The starting design is an antibody Fv modelled against an NTP pyrophosphohydrolase MazG-like domain-containing protein. Its light-chain CDR3 lies between a target loop and the neighbouring helices, while its heavy-chain CDR2 rests on that same loop.

Target sequence: MVDLQKQIDTWIKSHGGYWPPLSMLSAVLEELGELSKEINYVEGYKPRKENHLSHSIGEELADTVFALICIANHYQINLQEELRKVLKKYSNRDANRFT

Starting design: VH: QVQLVQSGAEVKKPGSSVKVSCKASGGTINNYAINWVRQAPGQGLEWMGGIFPLEDTKNYAQKFQGRVTITADKSTSTAYMELSSLRSEDTAVYYCARYTGPDLGYDKYEVVWGQGTTVTVSS VL: QSVLTQPPSASGTPGQRVTISCSGSSSITGRYIFNWYQQLPGTAPKLLIYDNNKRASGVPDRFSGSKSGTSASLAISGLQSEDEADYYCAARFKYATGEVFGGGIKLTVL

Modelled complex:
């Protein structure tokens, strides 16, 4: 995660720089919408079309994570450490619920 | 019907600085992106940098990092670009352009260009 | 390192269809968004196509844009003498603000 955050930061800065945080949040919301559409196609609620512009759940997830990492980089947040804190918090709350 | 009105032509000596203004008439810059693009004589367009005035988010092309400063005055809807340590290669027409934000959620996407400001750098 | 490559010139005759290409280097990914600008002699550029294939307001429908992978094309059908201009492709990474411009192509209408 930390290495990926650094790679994305270097890449963005060499390719025009970051959007403002609220604009980037709007991009996250758009990517979540695209992910929802792909899940609906894969789960069979909509017929798959050969001319569908979106490719895969993996690509939509990656786009969403990329956008979230841009927000984290703007605020200088270490996502790996924040995820570790969340896992520790969930484990301490009720470890017996996860068999 | 927004128009971007830029400051007048300038003749500068090498090593000096130039500051070009870009004022919105009939509209605002505050909730838009303002980009600066230059064009040397007989050459193509070159992005220099930009600003989101509302958030004060600034981005610069790597080629100009350290020599260019982009600012905005929201109260007057005016953006500024200052280029320092001028060289003869900086002789160009300098354009400002107002972009509807980069998010594709806008109903109307527009790019409105200023008239250009000729900067001549000669000894 | 050339990021966007355009041929330096193209020509066509009135009524013909002309396609102007814009080739991205390996640094241009499939996540790039292309715009097209027209610049008439002595004037500022004007947006023709945004978001790969959408026409800007007031642009005739004989102008169309397309994207294929890391490359973009501008097609002009029913070529007219007033279409004689310089044409620039520009690319922006989806989550970044800066545009990279191609070198421009001078279109001559013969």

The structures and binding changes all reflect a model's assessment of each variant, not measurements. Residues are numbered sequentially along each chain, and each design is made from and compared with the best so far, called the working design.

Q: Light-chain Ser27 has no steady target contact, while light-chain Ala96 touches target Gly16 and hydrogen-bonds through its backbone to Trp19. What follows from mutating Ser27 to Ile and Ala96 to Leu?

A: Predicted binding is much weaker, and the antibody cannot be placed reliably. Leucine may crowd the target loop, though either mutation could be responsible.

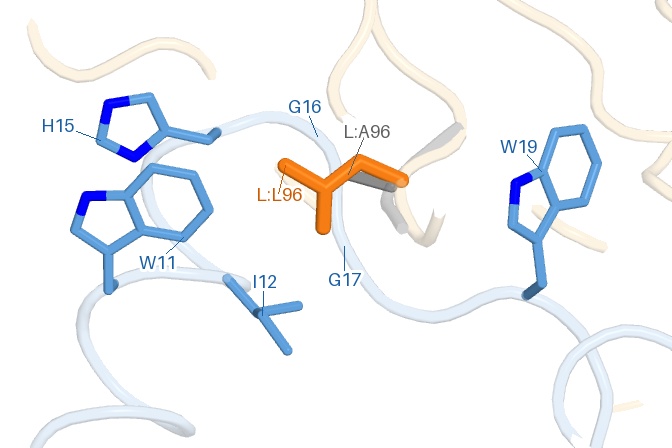
Light-chain Ala96 to Leu near target Gly16 and Trp19, with the old side chain gray, the new one orange and target residues blue. Here and below, any dashes link polar atoms that lie close in one sampled model; the text counts only contacts that most of the models share.

Q: Heavy-chain Pro102 rests against target Trp19, as does the backbone of light-chain Ala96. How does a design with Pro102 to Leu and Ala96 to Gly fare?

A: It comes out behind in the prediction, with no dependable pose to inspect. Both mutations free the backbone, so the loops may hold their shapes less well.

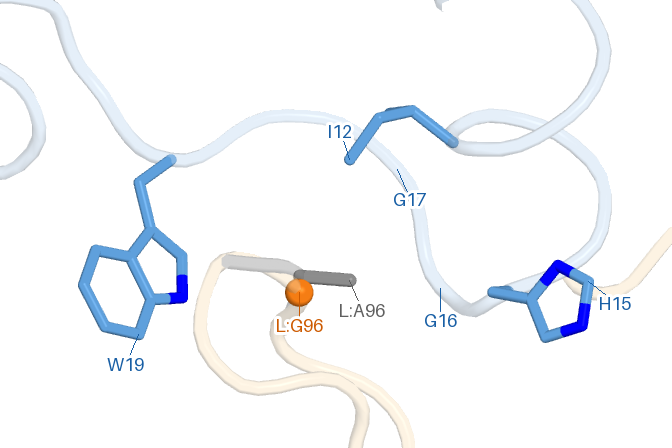
Light-chain Ala96 to Gly beside target His15, Gly16 and Trp19.

Q: Light-chain Tyr95 lies against target Met24, Ala27, Glu31 and Phe66, hydrogen-bonding to Glu31. What does Tyr95 to His do?

A: It is predicted to boost binding and enters the working design. Histidine keeps the Glu31 bond and the Phe66 contact, and heavy-chain Phe52 and light-chain Arg92 now reach target Trp19. The shorter side chain may let the surrounding loops settle more comfortably.

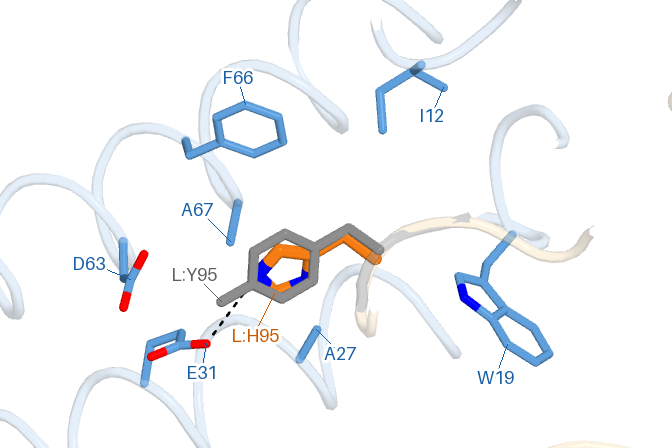
Light-chain Tyr95 to His among target Ala27, Glu31 and Phe66.

Q: Light-chain Phe93 nestles against target Trp11, Ile12 and Phe66, and light-chain His95 meets target Glu31 and Phe66. What happens with Phe93 to Asp and His95 to Tyr?

A: The pair is predicted to be strongly deleterious. Aspartate keeps the same neighbours and hydrogen-bonds to target Trp11, while tyrosine sits away from target Glu31. Burying a charge in a hydrophobic patch probably adds to the cost of restoring tyrosine.

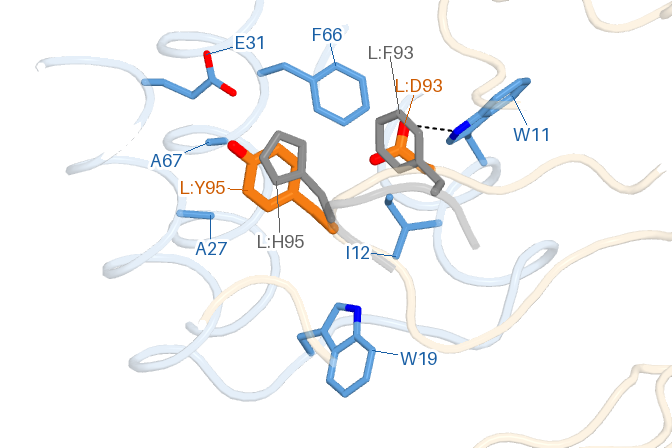
Light-chain Phe93 to Asp and His95 to Tyr, with target Trp11, Ile12, Glu31 and Phe66.

Q: Neither heavy-chain Gly101 nor light-chain Ala56 touches the target consistently. What is the effect of Gly101 to Ile with Ala56 to Pro?

A: Predicted binding is stronger, and both mutations are carried forward. Heavy-chain Ile101 meets target Pro20, and new backbone hydrogen bonds link heavy-chain Pro102 to target Ser23 and light-chain Gly98 to target His15. Light-chain Pro56 stays out of contact, so the added hydrophobic packing is the likelier cause, although neither mutation is tested alone.

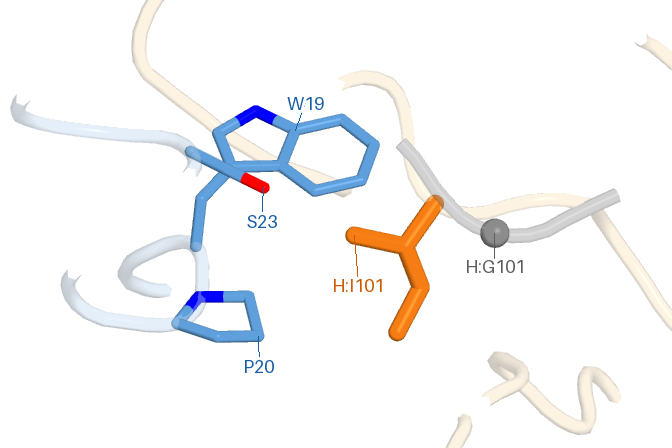
Heavy-chain Gly101 to Ile near target Trp19, Pro20 and Ser23.

Q: Heavy-chain Asp103 now leans on target Leu22, and light-chain His95 on target Glu31, Phe66 and Ala67. How does Asp103 to Gly with His95 to Tyr compare?

A: This design is predicted to diminish binding. Glycine only grazes target Ser26, and light-chain Arg31 loses a salt bridge to target Glu60. Tyrosine reaches target Met24 and Ala27 again, but it was the less favored residue earlier, so glycine's share of the loss is unclear.

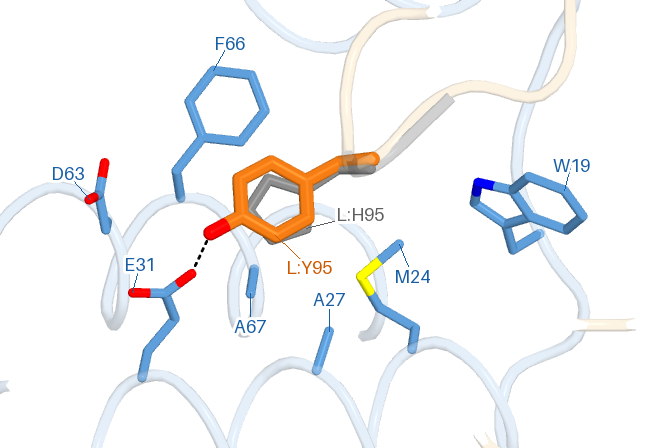
Light-chain His95 to Tyr among target Met24, Ala27, Glu31 and Phe66.

Q: In the current working design, light-chain Phe93 touches target Trp11 and Phe66, and light-chain His95 also meets target Phe66. What do Phe93 to Asp and His95 to Tyr do in this setting?

A: They come out behind in the prediction again. Aspartate hydrogen-bonds to target Trp11 but leaves Phe66, and light-chain Arg31 loses its bridge to target Glu60. A polar bond seems a poor replacement for aromatic packing, though tyrosine could also explain the decline.

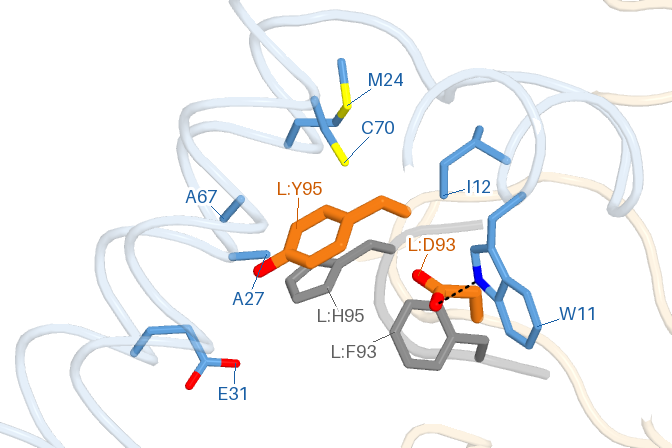
Light-chain Phe93 to Asp and His95 to Tyr, with target Trp11, Ile12, Met24 and Cys70.

Q: Light-chain Arg92 lies along target Trp19. What comes of Arg92 to Asn?

A: The mutation is predicted to be neutral and is not kept. Asparagine only brushes the tryptophan, and light-chain His95 slips off target Glu31, suggesting that neither contact is essential.

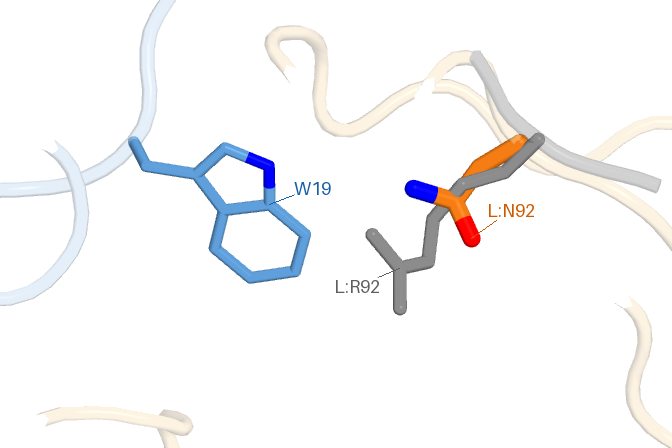
Light-chain Arg92 to Asn beside target Trp19.

Q: Heavy-chain Asp103 touches target Leu22, while light-chain Ala96 sits against target His15 and bonds through its backbone to Trp19. What about Asp103 to Thr with Ala96 to Phe?

A: Predicted binding is far weaker, and no trustworthy pose emerges. As with leucine, a bulky residue at light-chain position 96 probably lacks room, although threonine may contribute.

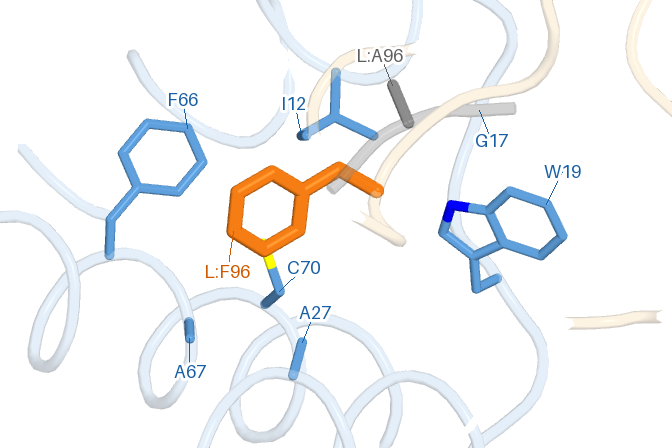
Light-chain Ala96 to Phe, laid onto the working design's pose, near target Ile12, Trp19 and Phe66.

Q: Heavy-chain Ile101 contacts target Pro20, and light-chain Arg31 forms salt bridges with target Glu60 and Asp63. Where do Ile101 to Val and Arg31 to Gly leave the design?

A: It comes out about level in the prediction, so the working design stands. Valine still reaches target Pro20, whereas glycine gives up the salt bridges. These charge pairs may add little, perhaps because water competes for them.

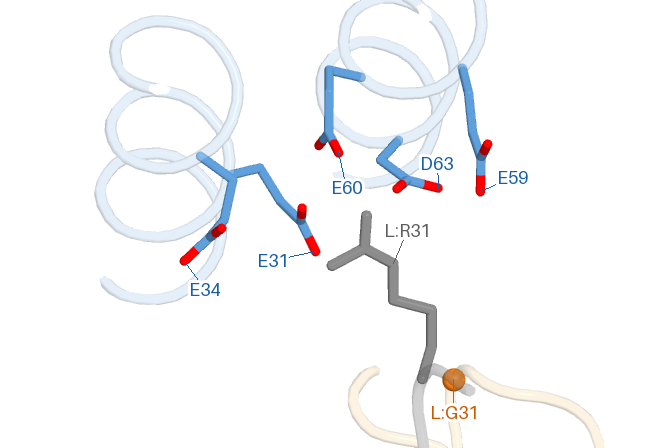
Light-chain Arg31 to Gly opposite target Glu60 and Asp63.

Q: Heavy-chain Thr57 touches target Pro20 in the starting design but has no steady partner now. What does Thr57 to Ser do?

A: Predicted binding is essentially unchanged, and threonine stays. Serine makes no lasting contact either, so the missing methyl group probably matters little.

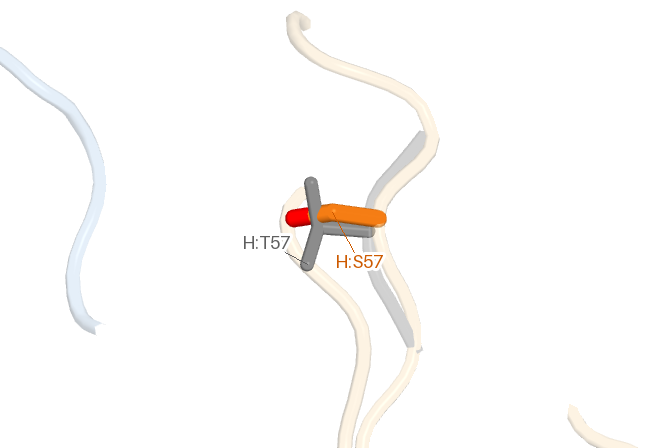
Heavy-chain Thr57 to Ser, with no target residue close enough to be drawn.

Q: Heavy-chain Ile101 rests on target Pro20, and light-chain His95 on target Glu31, Phe66 and Ala67. How does Ile101 to Arg with His95 to Phe turn out?

A: The combination is predicted to be neutral and is not adopted. Arginine trades the proline contact for a hydrogen bond to target Ser23, while phenylalanine keeps histidine's neighbours and adds target Ala27 and Asp63. A ring without tyrosine's hydroxyl appears acceptable, unless the two mutations offset each other.

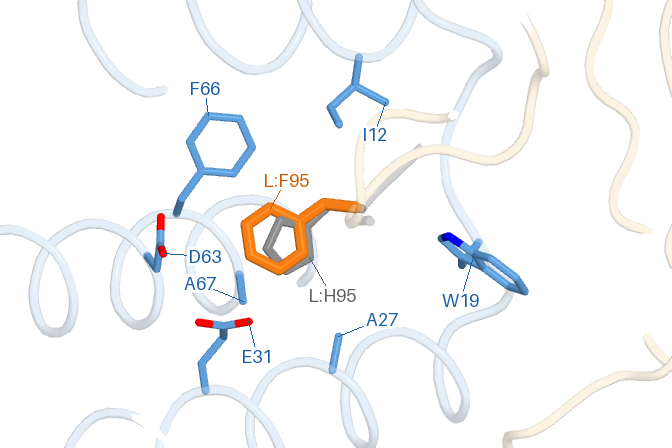
Light-chain His95 to Phe among target Ala27, Glu31, Asp63 and Phe66.

Q: With light-chain His95 still against target Glu31, Phe66 and Ala67, what does His95 to Tyr do by itself?

A: It is predicted to diminish binding. Tyrosine adds contacts with target Met24 and Ala27 and a hydrogen bond to Glu31, so the contacts alone do not explain the result. Its hydroxyl may make the side chain too long or be costly to bury.

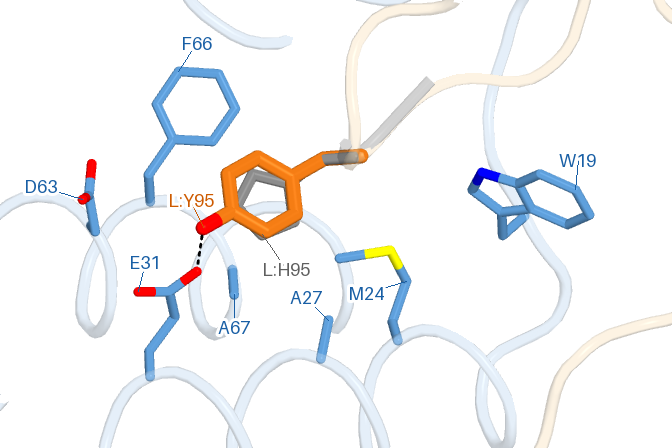
Light-chain His95 to Tyr near target Met24, Ala27, Glu31 and Ala67.

Q: Heavy-chain Ile101 touches target Pro20. Light-chain Lys94 forms salt bridges with target Glu30 and Glu31 and a backbone hydrogen bond to Trp19. What results from Ile101 to Thr and Lys94 to Leu?

A: Together they are predicted to be deleterious. Threonine still meets the proline, and leucine keeps the backbone bond and touches target Ala27 and Glu30, but the salt bridges are gone. Losing a positive charge beside these acids is a plausible cause, though the more polar threonine may share the blame.

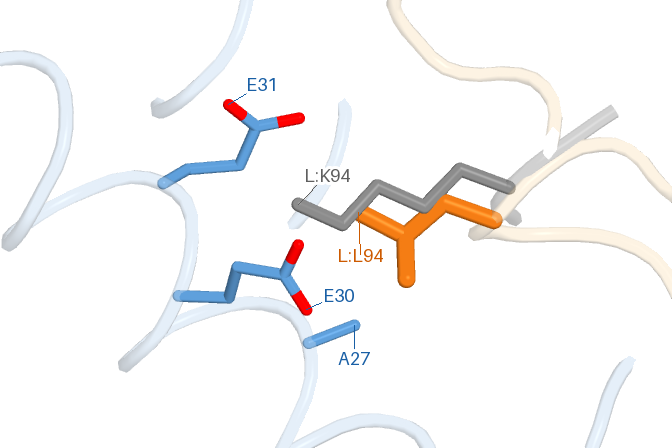
Light-chain Lys94 to Leu beside target Ala27, Glu30 and Glu31.

Q: Light-chain Ala96 touches target His15 and bonds through its backbone to Trp19. Light-chain Thr97 hydrogen-bonds to the target backbone at Gly16 and Gly17 and rests on Trp19. How does Ala96 to Tyr with Thr97 to Leu fare?

A: The design falls far behind in the prediction, and its position on the target is uncertain. Tyrosine is probably too large for the space alanine occupies, and leucine lacks the hydroxyl that threonine offers the target backbone. The two effects cannot be separated here.

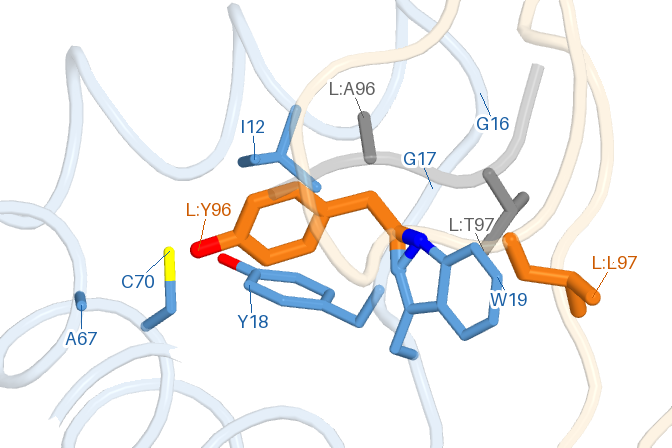
Light-chain Ala96 to Tyr and Thr97 to Leu near target Gly16, Gly17 and Trp19.

Q: Heavy-chain Thr57 has no steady contact, while heavy-chain Asn59 lies against target Gly16 and Gly17 and hydrogen-bonds to the Gly16 backbone. What happens with Thr57 to Met and Asn59 to Tyr?

A: This design comes out ahead in the prediction and becomes the working design. Methionine reaches target Tyr18, Pro20 and His74, and tyrosine covers target Gly16 without the old hydrogen bond. The long, nonpolar methionine probably fills a surface that threonine and serine miss, but the gain belongs to the pair.

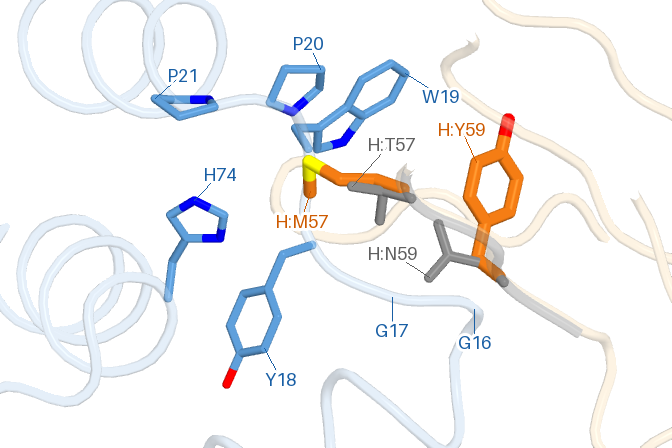
Heavy-chain Thr57 to Met and Asn59 to Tyr, with target Gly16, Tyr18, Pro20 and His74.

That working design is the best of the series. It carries heavy-chain Thr57 to Met, Asn59 to Tyr and Gly101 to Ile, together with light-chain Ala56 to Pro and Tyr95 to His. Its predicted binding is much stronger than that of the starting design, with moderate confidence in the modelled interface.

Final design: VH: QVQLVQSGAEVKKPGSSVKVSCKASGGTINNYAINWVRQAPGQGLEWMGGIFPLEDMKYYAQKFQGRVTITADKSTSTAYMELSSLRSEDTAVYYCARYTIPDLGYDKYEVVWGQGTTVTVSS VL: QSVLTQPPSASGTPGQRVTISCSGSSSITGRYIFNWYQQLPGTAPKLLIYDNNKRPSGVPDRFSGSKSGTSASLAISGLQSEDEADYYCAARFKHATGEVFGGGIKLTVL

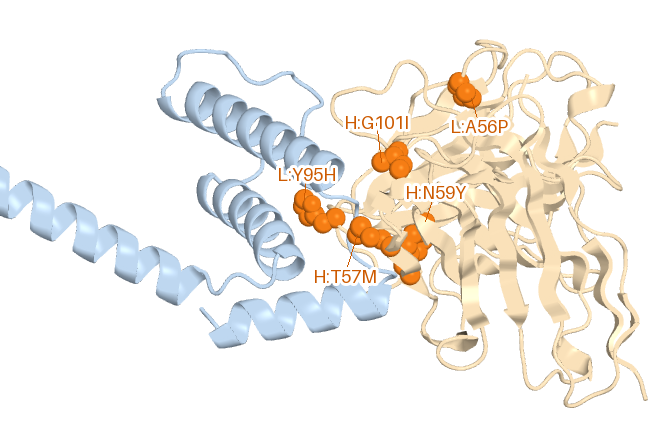
The whole final complex, with the target pale blue, the antibody pale orange and the side chains that differ from the start shown as orange spheres.

For this target, the predictions favor a binder that fits closely around the stretch from target His15 to Pro20 and reaches the helices beside it. Light-chain CDR3 carries much of that interface. Its preferred arrangement has phenylalanine at position 93 against target Trp11 and Phe66, lysine at 94 near target Glu31, and histidine or perhaps phenylalanine at 95. Alanine at 96 and threonine at 97 hold hydrogen bonds to the target loop.

On the heavy chain, the predictions favor nonpolar side chains around target Trp19 and Pro20: methionine at 57, paired with tyrosine at 59, and isoleucine at 101 next to Pro102. Position 101 seems fairly tolerant, since designs with valine or arginine there come out level. The light-chain arginines at 31 and 92 appear replaceable despite their contacts.

The predictions argue most strongly against bulk at light-chain position 96, although each such design carries a second mutation. With the same caveat, they disfavor glycine there, aspartate at light-chain 93, and loss of the positive charge at light-chain 94. Tyrosine at light-chain 95 is disfavored on its own, even though it touches more of the target than histidine does.